Reading substitutions in an antibody Fv against actinorhodin polyketide synthase

The target, possibly a single domain of actinorhodin polyketide synthase from Actinomycetes: MPGSSPFTLDHLRATLRAAAGADDISSLEGAIDDTEFVSLGYDSIALLETTSRIEREWSVSLDEQAMAAASTPRELVALVNAHLSAKTP

The starting antibody Fv: VH: EVKLEESGGGLVQPGGSMKLSCAASGFTFSDYFMNWVRQSPEKGLEWVAEIFNKANDYAIYYAESVKERFTILRDDSKSSVYLQMNSLRAEDTGIYYCSRLGYGSGSRRAKGMDVWGAGTTVTVSS VL: DIQMTQSPTSLSASVGETVTITCRTSENPNAIRTWYQQKQGKSPQVLVYNIDILADGVPSRFSGSGSGTQYSLKINSLQPEDFGTYYCQHRFFETITFGGGTKLEIK

A model of the two together, with the target as the first chain:
């Protein structure tokens, strides 16, 4: 499907907001594709909360080594979509 | 006063089982991630297990050395976390601490394990 | 397994001296790096989190620093209550590793 991704940046934004809590809302509505997660205020625990929610909701398994390669929203979105493609018969 | 109190340690034979308990008070237990950390003279501090809060569906993680032998559990209604230990080995001997992962209200940044109990001693010996 | 080296393993110093303890780890983006102090016969207590942020109640003579593969704890003007064992910790996602510890003894 040209130009189509089942998991989108907007899906990631929603998940990141859920992991951040109410009082720690950062602006995730801009061009964040290539901003490193640490610069968005997300440490390794907050990212683990985020990826754990993605794993449950999207029925994918994301290992630590793969997640280490995904330092930006663009990279994480790509990683999730790669896993979704691999499990589709 | 924020407090964690471990119990259930003692002497056990290799291959045996033991369940540790940790009672929490002075904070909203259901909001926090909880950990077990053990200590021995040979290895110093060694992380054992972590259980996430209800908002994260109680996700559970184990150190490789204890995986499939140990089970971390929590009961928010009793403000308690537990560690069920099976197939115990001599290298499991140590002081077992319960700890809370500090996470400021509305903060995306962990503050480390900011509350620890006094520990309970587990001795695995013939 | 994270390759993690805490040095020195032990350190003798006099009251009033300045000491530095170092932890070397792999370079992992978003990793969380923390220091703990454990006094003899007590449980550990968090000292410095996120490399350089002092936990509540920790005296300003303690400071943390570091980047990349190395981070350090510095104690200026040692006091009698500072002797004990210090542990670094590195966390990357679900993997939590403590350093081997540094026993700080009075000379």
């Amino acid at each position: 499907m040209p130009g189509s991704s089942p998991f989108t940046l907007d899906h990631l934004r929603a998940t990141l907001r859920a992991a951040a809590g109410a009082d720690d809302i950062s602006s995730l509505e801009g061009a964040i594709d290539d901003t490193e997660f640490v610069s968005l205020g997300y440490d390794s625990i907050a990212l683990l909360e985020t990826t754990s929610r993605i794993e449950r909701e999207w029925s994918v398994s994301l290992d630590e080594q793969a997640m280490a390669a995904a330092s930006t929203p663009r990279e994480l979105v790509a990683l999730v979509n790669a896993h979704l493609s691999a499990k589709t018969p | 006063e924020v407090k964690l109190e471990e119990s259930g340690g003692g002497l056990v034979q290799p291959g045996g089982s033991m369940k540790l308990s940790c009672a929490a008070s002075g904070f909203t237990f259901s909001d926090y991630f909880m950990n077990w950390v053990r200590q021995s003279p040979e290895k110093g501090l060694e992380w054992v297990a972590e259980i996430f809060n209800k908002a994260n569906d109680y996700a559970i993680y184990y150190a490789e050395s204890v995986k499939e032998r140990f089970t971390i559990l929590r009961d928010d209604s009793k403000s308690s976390v537990y560690l069920q230990m099976n197939s115990l080995r001599a290298e499991d001997t140590g002081i077992y601490y319960c700890s809370r992962l500090g996470y400021g209200s509305g903060s995306r940044r962990a503050k480390g394990m900011d509350v620890w109990g006094a520990g309970t001693t587990v001795t695995v010996s013939s | 397994d994270i390759q993690m080296t805490q040095s020195p393993t032990s350190l003798s110093a006099s009251v009033g001296e300045t000491v530095t303890i170092t932890c070397r780890t792999s370079e992992n983006p978003n990793a969380i790096r923390t220091w703990y102090q454990q006094k003899q016969g007590k449980s550990p207590q968090v000292l410095v989190y996120n490399i350089d942020i002092l936990a509540d109640g920790v005296p300003s003579r303690f400071s943390g620093s570091g980047s990349g593969t190395q981070y350090s704890l510095k104690i200026n003007s040692l006091q009698p209550e500072d002797f004990g064992t210090y542990y670094c910790q590195h966390r990357f996602f679900e993997t939590i590793t403590f350093g081997g510890g540094t026993k700080l003894e009075i000379k």

Binder residues carry H: or L: for the heavy or light chain and are numbered sequentially along each, not by an antibody scheme. Target residues have no prefix. All structures and effects described here are model predictions, and none has been tested experimentally.

The site centred on a helical stretch displaying hydrophobic I45, L47 and L48 beside charged E49, R53 and R56. CDR-H1 and CDR-H2 lay along it, and CDR-L1 met its beginning near D43 and S44. CDR-H3 reached A20, D24 and the G41 to D43 loop, while CDR-L3 extended to E64, M67 and A68.

The binding call for H:R108S + L:F92N, made on the starting design, was a large predicted loss. H:R108 had formed a salt bridge with D24 and hydrogen bonds to the L40 and G41 backbone, while L:F92 had rested against E64 and A68. The variant could not be placed reliably on the target, so there were no new contacts to show which substitution mattered.

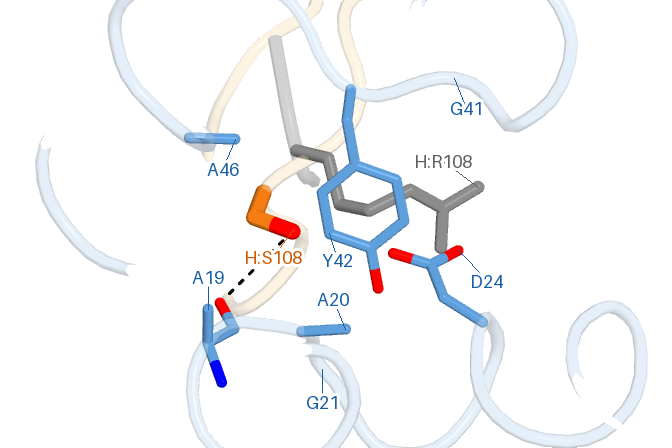
H:R108S near A20, D24, G41 and Y42, with the old side chain gray, the new one orange and target residues blue. The close-ups each come from a single predicted structure, whose polar contacts are dashed; the text goes by what most predictions agree on, which may be fewer bonds.

The H:R108D + L:E94R variant was predicted to bind better, and became the best design so far. L:E94 had sat near the like-charged E64, whereas the arginine bridged to E55, touched L48 and hydrogen-bonded to E64 through backbone. H:D108 gave up its predecessor's contacts and found no lasting replacement. Relief of repulsion at L:94 was the likelier explanation, although neither change was tested alone.

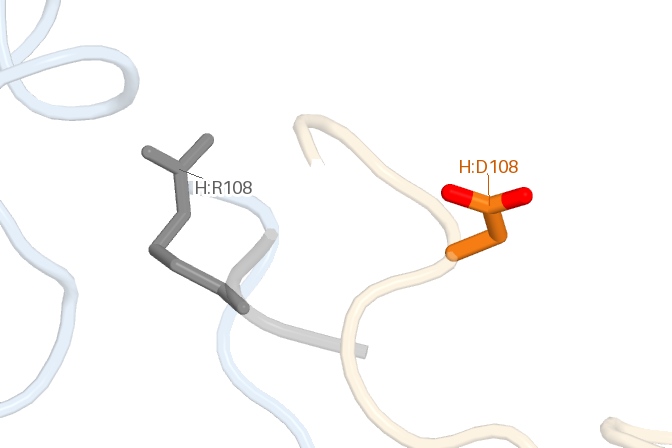
H:R108D, with the old binder laid onto the new pose and no target residue near enough to draw.

Where H:D108K + L:F92L was made, predicted affinity was about preserved, and the pair was not kept. Lysine restored contact with A20, G41 and Y42 and hydrogen-bonded to the L40 backbone. Leucine only grazed A68, where phenylalanine had packed, and L:N30 lost its hold on Y42 and D43. Gains and losses may have cancelled.

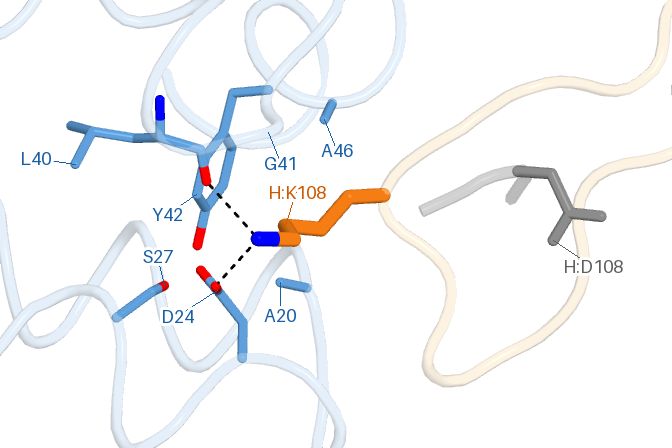
H:D108K near A20, L40, G41 and Y42, with the old binder laid onto the new pose.

For H:N56E + L:I32Y + L:F92R, the computed call was a large loss. H:N56 had hydrogen-bonded to E49; glutamate gained a salt bridge with R53 but brought like charge beside E49. L:Y32 kept D43 and lost I45, while L:R92 still reached A68. Neighbouring L:N30 lost contacts with Y42, D43 and S44, suggesting that the bulky tyrosine may have disturbed CDR-L1.

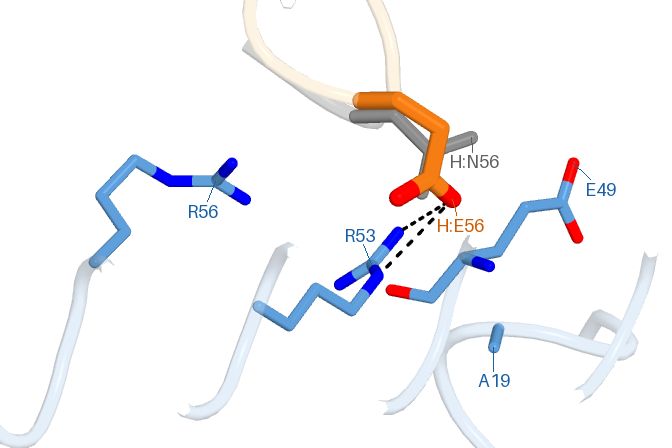
H:N56E among A19, E49, R53 and R56.

The H:D108K + L:F93L variant was predicted to bind about equally, and was set aside. The previously disengaged H:108 now touched only A20. At L:93, leucine retained L47, E64 and M67, lost L48 and A68, and added a backbone hydrogen bond with S44. A smaller hydrophobic side chain seemed tolerable on this patch.

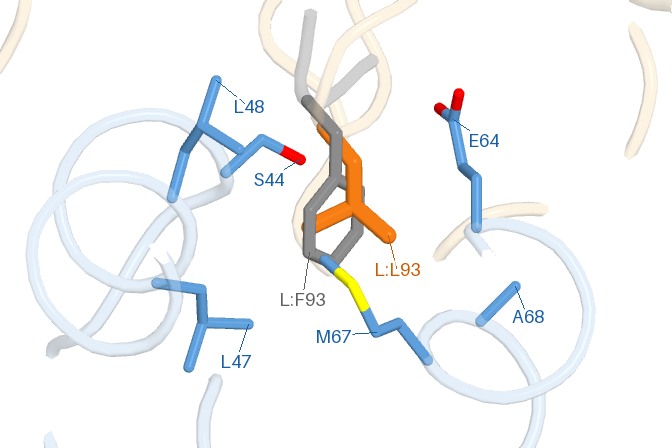
L:F93L beside S44, L47, L48, E64, M67 and A68.

With H:N56D + H:D108K + L:T95A, modelled affinity climbed, and this became the best design so far. H:D56 traded the E49 hydrogen bond for a salt bridge with R53, accepting like charge nearby. H:K108 lay against A20, D23, G41 and Y42, hydrogen-bonding to S27 and the L40 backbone. L:A95 lost threonine's hydrogen bond to E64, while H:Y103 settled onto I45 and A46. Credit could not be divided: the lysine had appeared in neutral variants, and glutamate had made the same R53 bridge in one predicted to be much weaker.

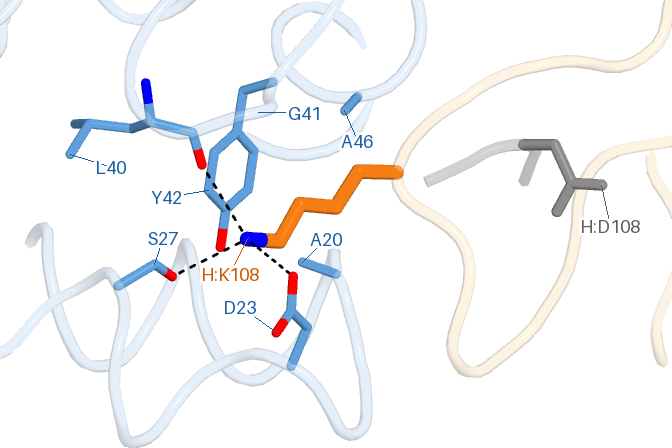
H:D108K near A20, D23, S27, L40, G41 and Y42, with the old binder laid onto the new pose.

The prediction for H:F33N + H:E50L + L:F92L was a large loss. H:F33 had covered I45 and E49, H:E50 had skimmed I45, and L:F92 had met A68. No trustworthy complex emerged. Replacing aromatic cover over I45 with a small polar group was a plausible cause, but the other substitutions could also have contributed.

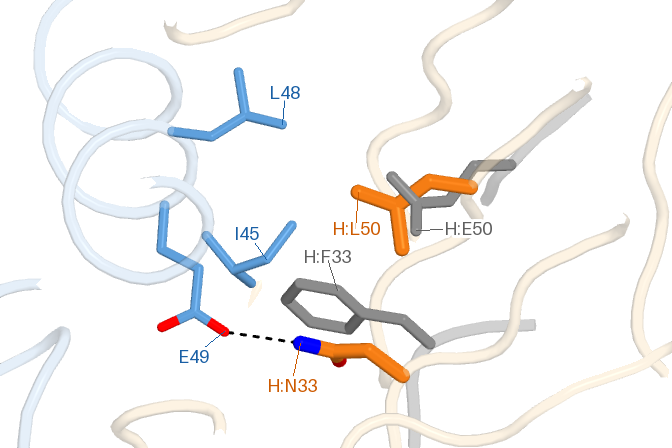
H:F33N + H:E50L near I45, L48 and E49.

The L:F93L + L:R94Y variant was predicted to bind worse. Leucine kept L48, M67 and the backbone bond with S44, but lost L47 and A68. L:R94, by then paired with E64, gave way to a tyrosine that touched L48 and E64 but could form no salt bridge. Since L:F93L had seemed tolerable earlier, the missing charge was the stronger suspect.

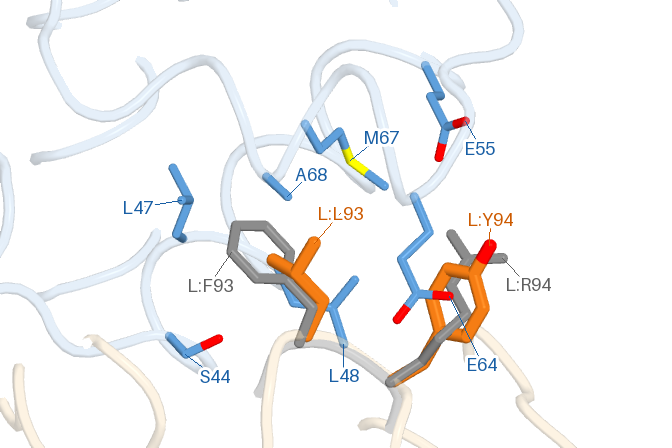
L:F93L + L:R94Y near L47, L48, E55, E64 and M67.

Where L:P29M + L:F93L was made, predicted affinity rose, and the pair joined the best design so far. Neither proline nor methionine at L:29 held the target steadily. L:L93 gave up A68 but lay against L47, L48, E64 and M67, and L:R94 added a backbone hydrogen bond with E64. These contacts did not clearly explain the gain; removing proline may have let CDR-L1 settle differently.

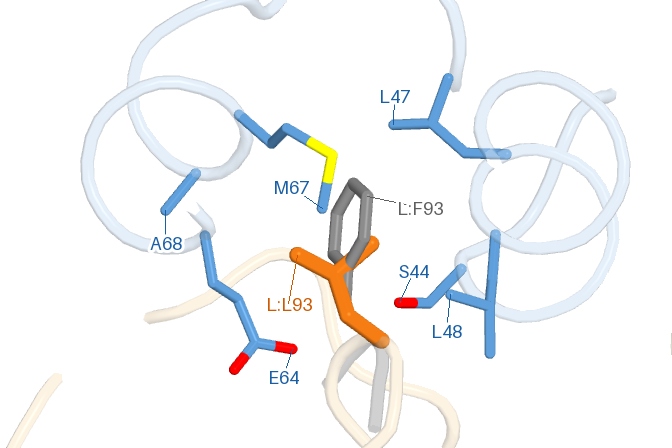
L:F93L among S44, L47, L48, E64, M67 and A68.

The computed call for H:A59T + H:A110S was essentially no change, and neither was retained. H:59 stayed peripheral, brushing S52 and now R56. H:S110 kept alanine's backbone hydrogen bond with D43, as one might expect of a bond that needs no side chain. A new bond from H:R109 to the G41 backbone brought no evident benefit.

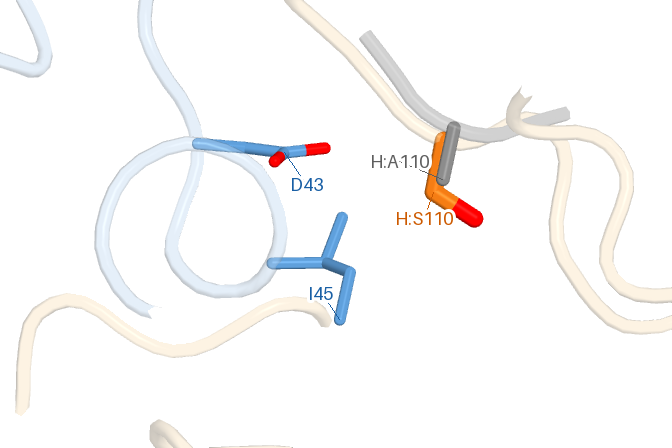
H:A110S beside D43 and I45.

The H:D57I + H:L101F + H:G106K variant was expected to bind far worse. H:I57 still touched R56 but no longer offered an opposite charge, and H:F101 met I45 as leucine had. H:K106 turned a glancing contact with D23 into a salt bridge. However, H:Y103 lost A46, H:K108 lost Y42 and L:I32 lost D43. Added bulk or the loss of a flexible glycine may have reshaped CDR-H3.

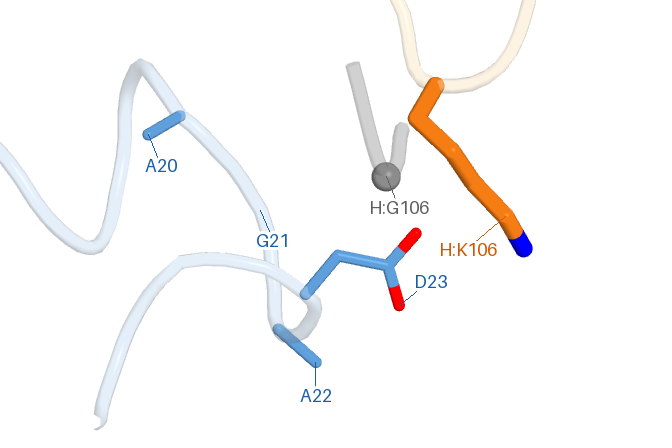
H:G106K near A20, G21, A22 and D23.

With H:R109S + L:F92L, modelled affinity fell sharply. H:R109 had only skimmed V38, G41 and D43, and serine skimmed just D43. L:L92 still met A68. Elsewhere, H:Y61 lost L48 and H:K108 lost A20. The local changes hardly explained so large a drop, though the arginine may have supported the loop or complemented the acidic surface.

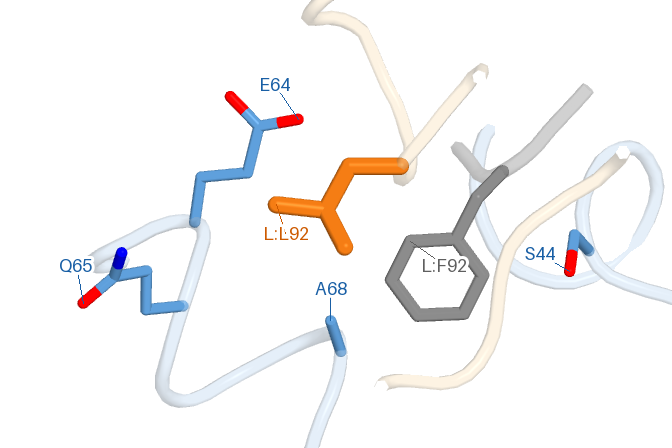
L:F92L near S44, E64, Q65 and A68.

The call for H:L101F + H:A110D was a large predicted loss. Phenylalanine preserved leucine's contact with I45, but H:D110 lost the backbone bond with D43 and placed acid near acid. H:Y103 came away from I45, A46 and E49, despite a salt bridge gained between H:D57 and R56. Crowding at H:101 and repulsion at H:110 were both plausible.

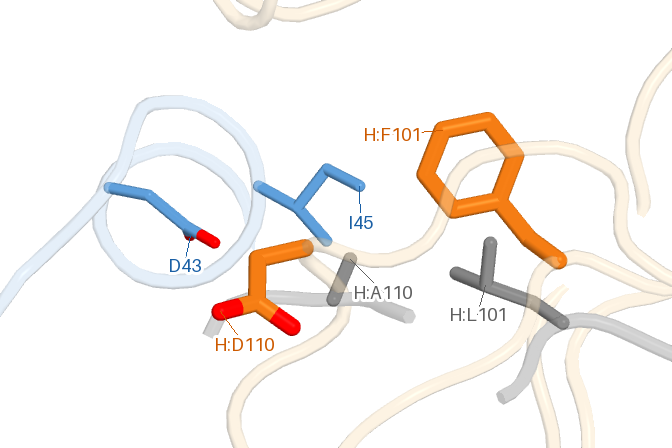
H:A110D + H:L101F beside D43 and I45.

The H:A55W + H:R109Y variant was expected to bind worse. H:A55 had grazed R53 and R56; tryptophan gained a backbone hydrogen bond with R53 but no packing for its large ring. H:Y109 sat more firmly against D43 than arginine had, yet removed a positive charge from beside that acid, which may have outweighed the closer contact.

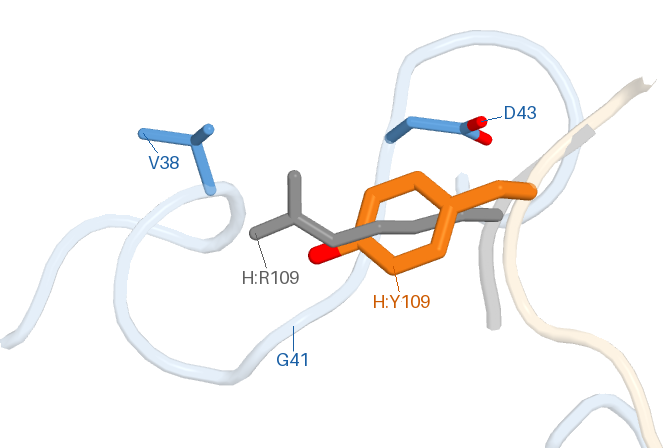
H:R109Y near V38, G41 and D43.

Where H:Y103M + H:S107R + H:R109M was made, predicted affinity slipped. H:Y103 had covered I45 and A46 and hydrogen-bonded to E49 and the A19 backbone, whereas methionine made no lasting contact. H:R107, replacing a peripheral serine, took over the A19 bond and formed a salt bridge with E49. H:M109 only brushed D43. The new arginine apparently could not make up for losing both the ring and the charge at H:109.

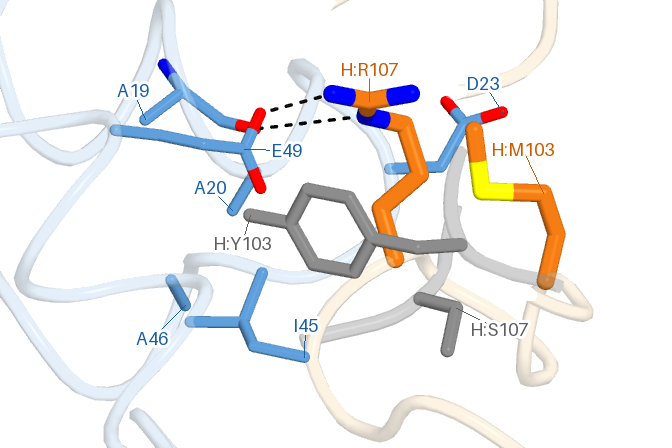
H:S107R + H:Y103M near A19, I45, A46 and E49.

The best design overall carried H:N56D + H:R108K + L:P29M + L:F93L + L:E94R + L:T95A relative to the start. It was predicted to bind far better, with moderate confidence in the modelled interface.

Its sequence: VH: EVKLEESGGGLVQPGGSMKLSCAASGFTFSDYFMNWVRQSPEKGLEWVAEIFNKADDYAIYYAESVKERFTILRDDSKSSVYLQMNSLRAEDTGIYYCSRLGYGSGSKRAKGMDVWGAGTTVTVSS VL: DIQMTQSPTSLSASVGETVTITCRTSENMNAIRTWYQQKQGKSPQVLVYNIDILADGVPSRFSGSGSGTQYSLKINSLQPEDFGTYYCQHRFLRAITFGGGTKLEIK

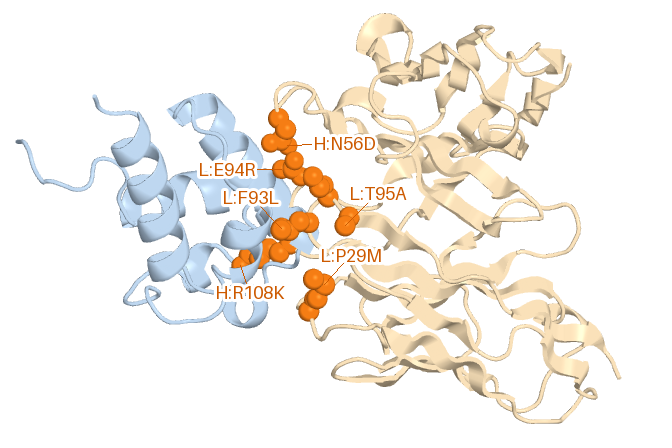
The final complex, with the target pale blue, the binder pale orange and side chains differing from the start shown as orange spheres.

Against this target, the predictions favored hydrophobic cover over I45 and L48, supplied by H:F33, H:F52, H:Y61, H:L101 and L:I32. H:Y103 added a ring over I45 and a hydroxyl suited to E49. Leucine sufficed at L:93 against L47 and M67, while no variant replacing L:F92 near A68 improved the prediction.

Around that core, they favored local charge matching: arginine at L:94 toward E64, aspartates at H:56 and H:57 toward R53 and R56, and lysine at H:108 along the L40 to Y42 backbone. A small neutral residue suited H:110 beside D43, and every variant replacing H:R109 was predicted to fare worse. Most substitutions came in groups, so these preferences remain inferences. The predictions argued against acids facing E64 or D43, extra bulk at H:101 or L:32, and new salt bridges gained at the expense of packing around I45 and its neighbours.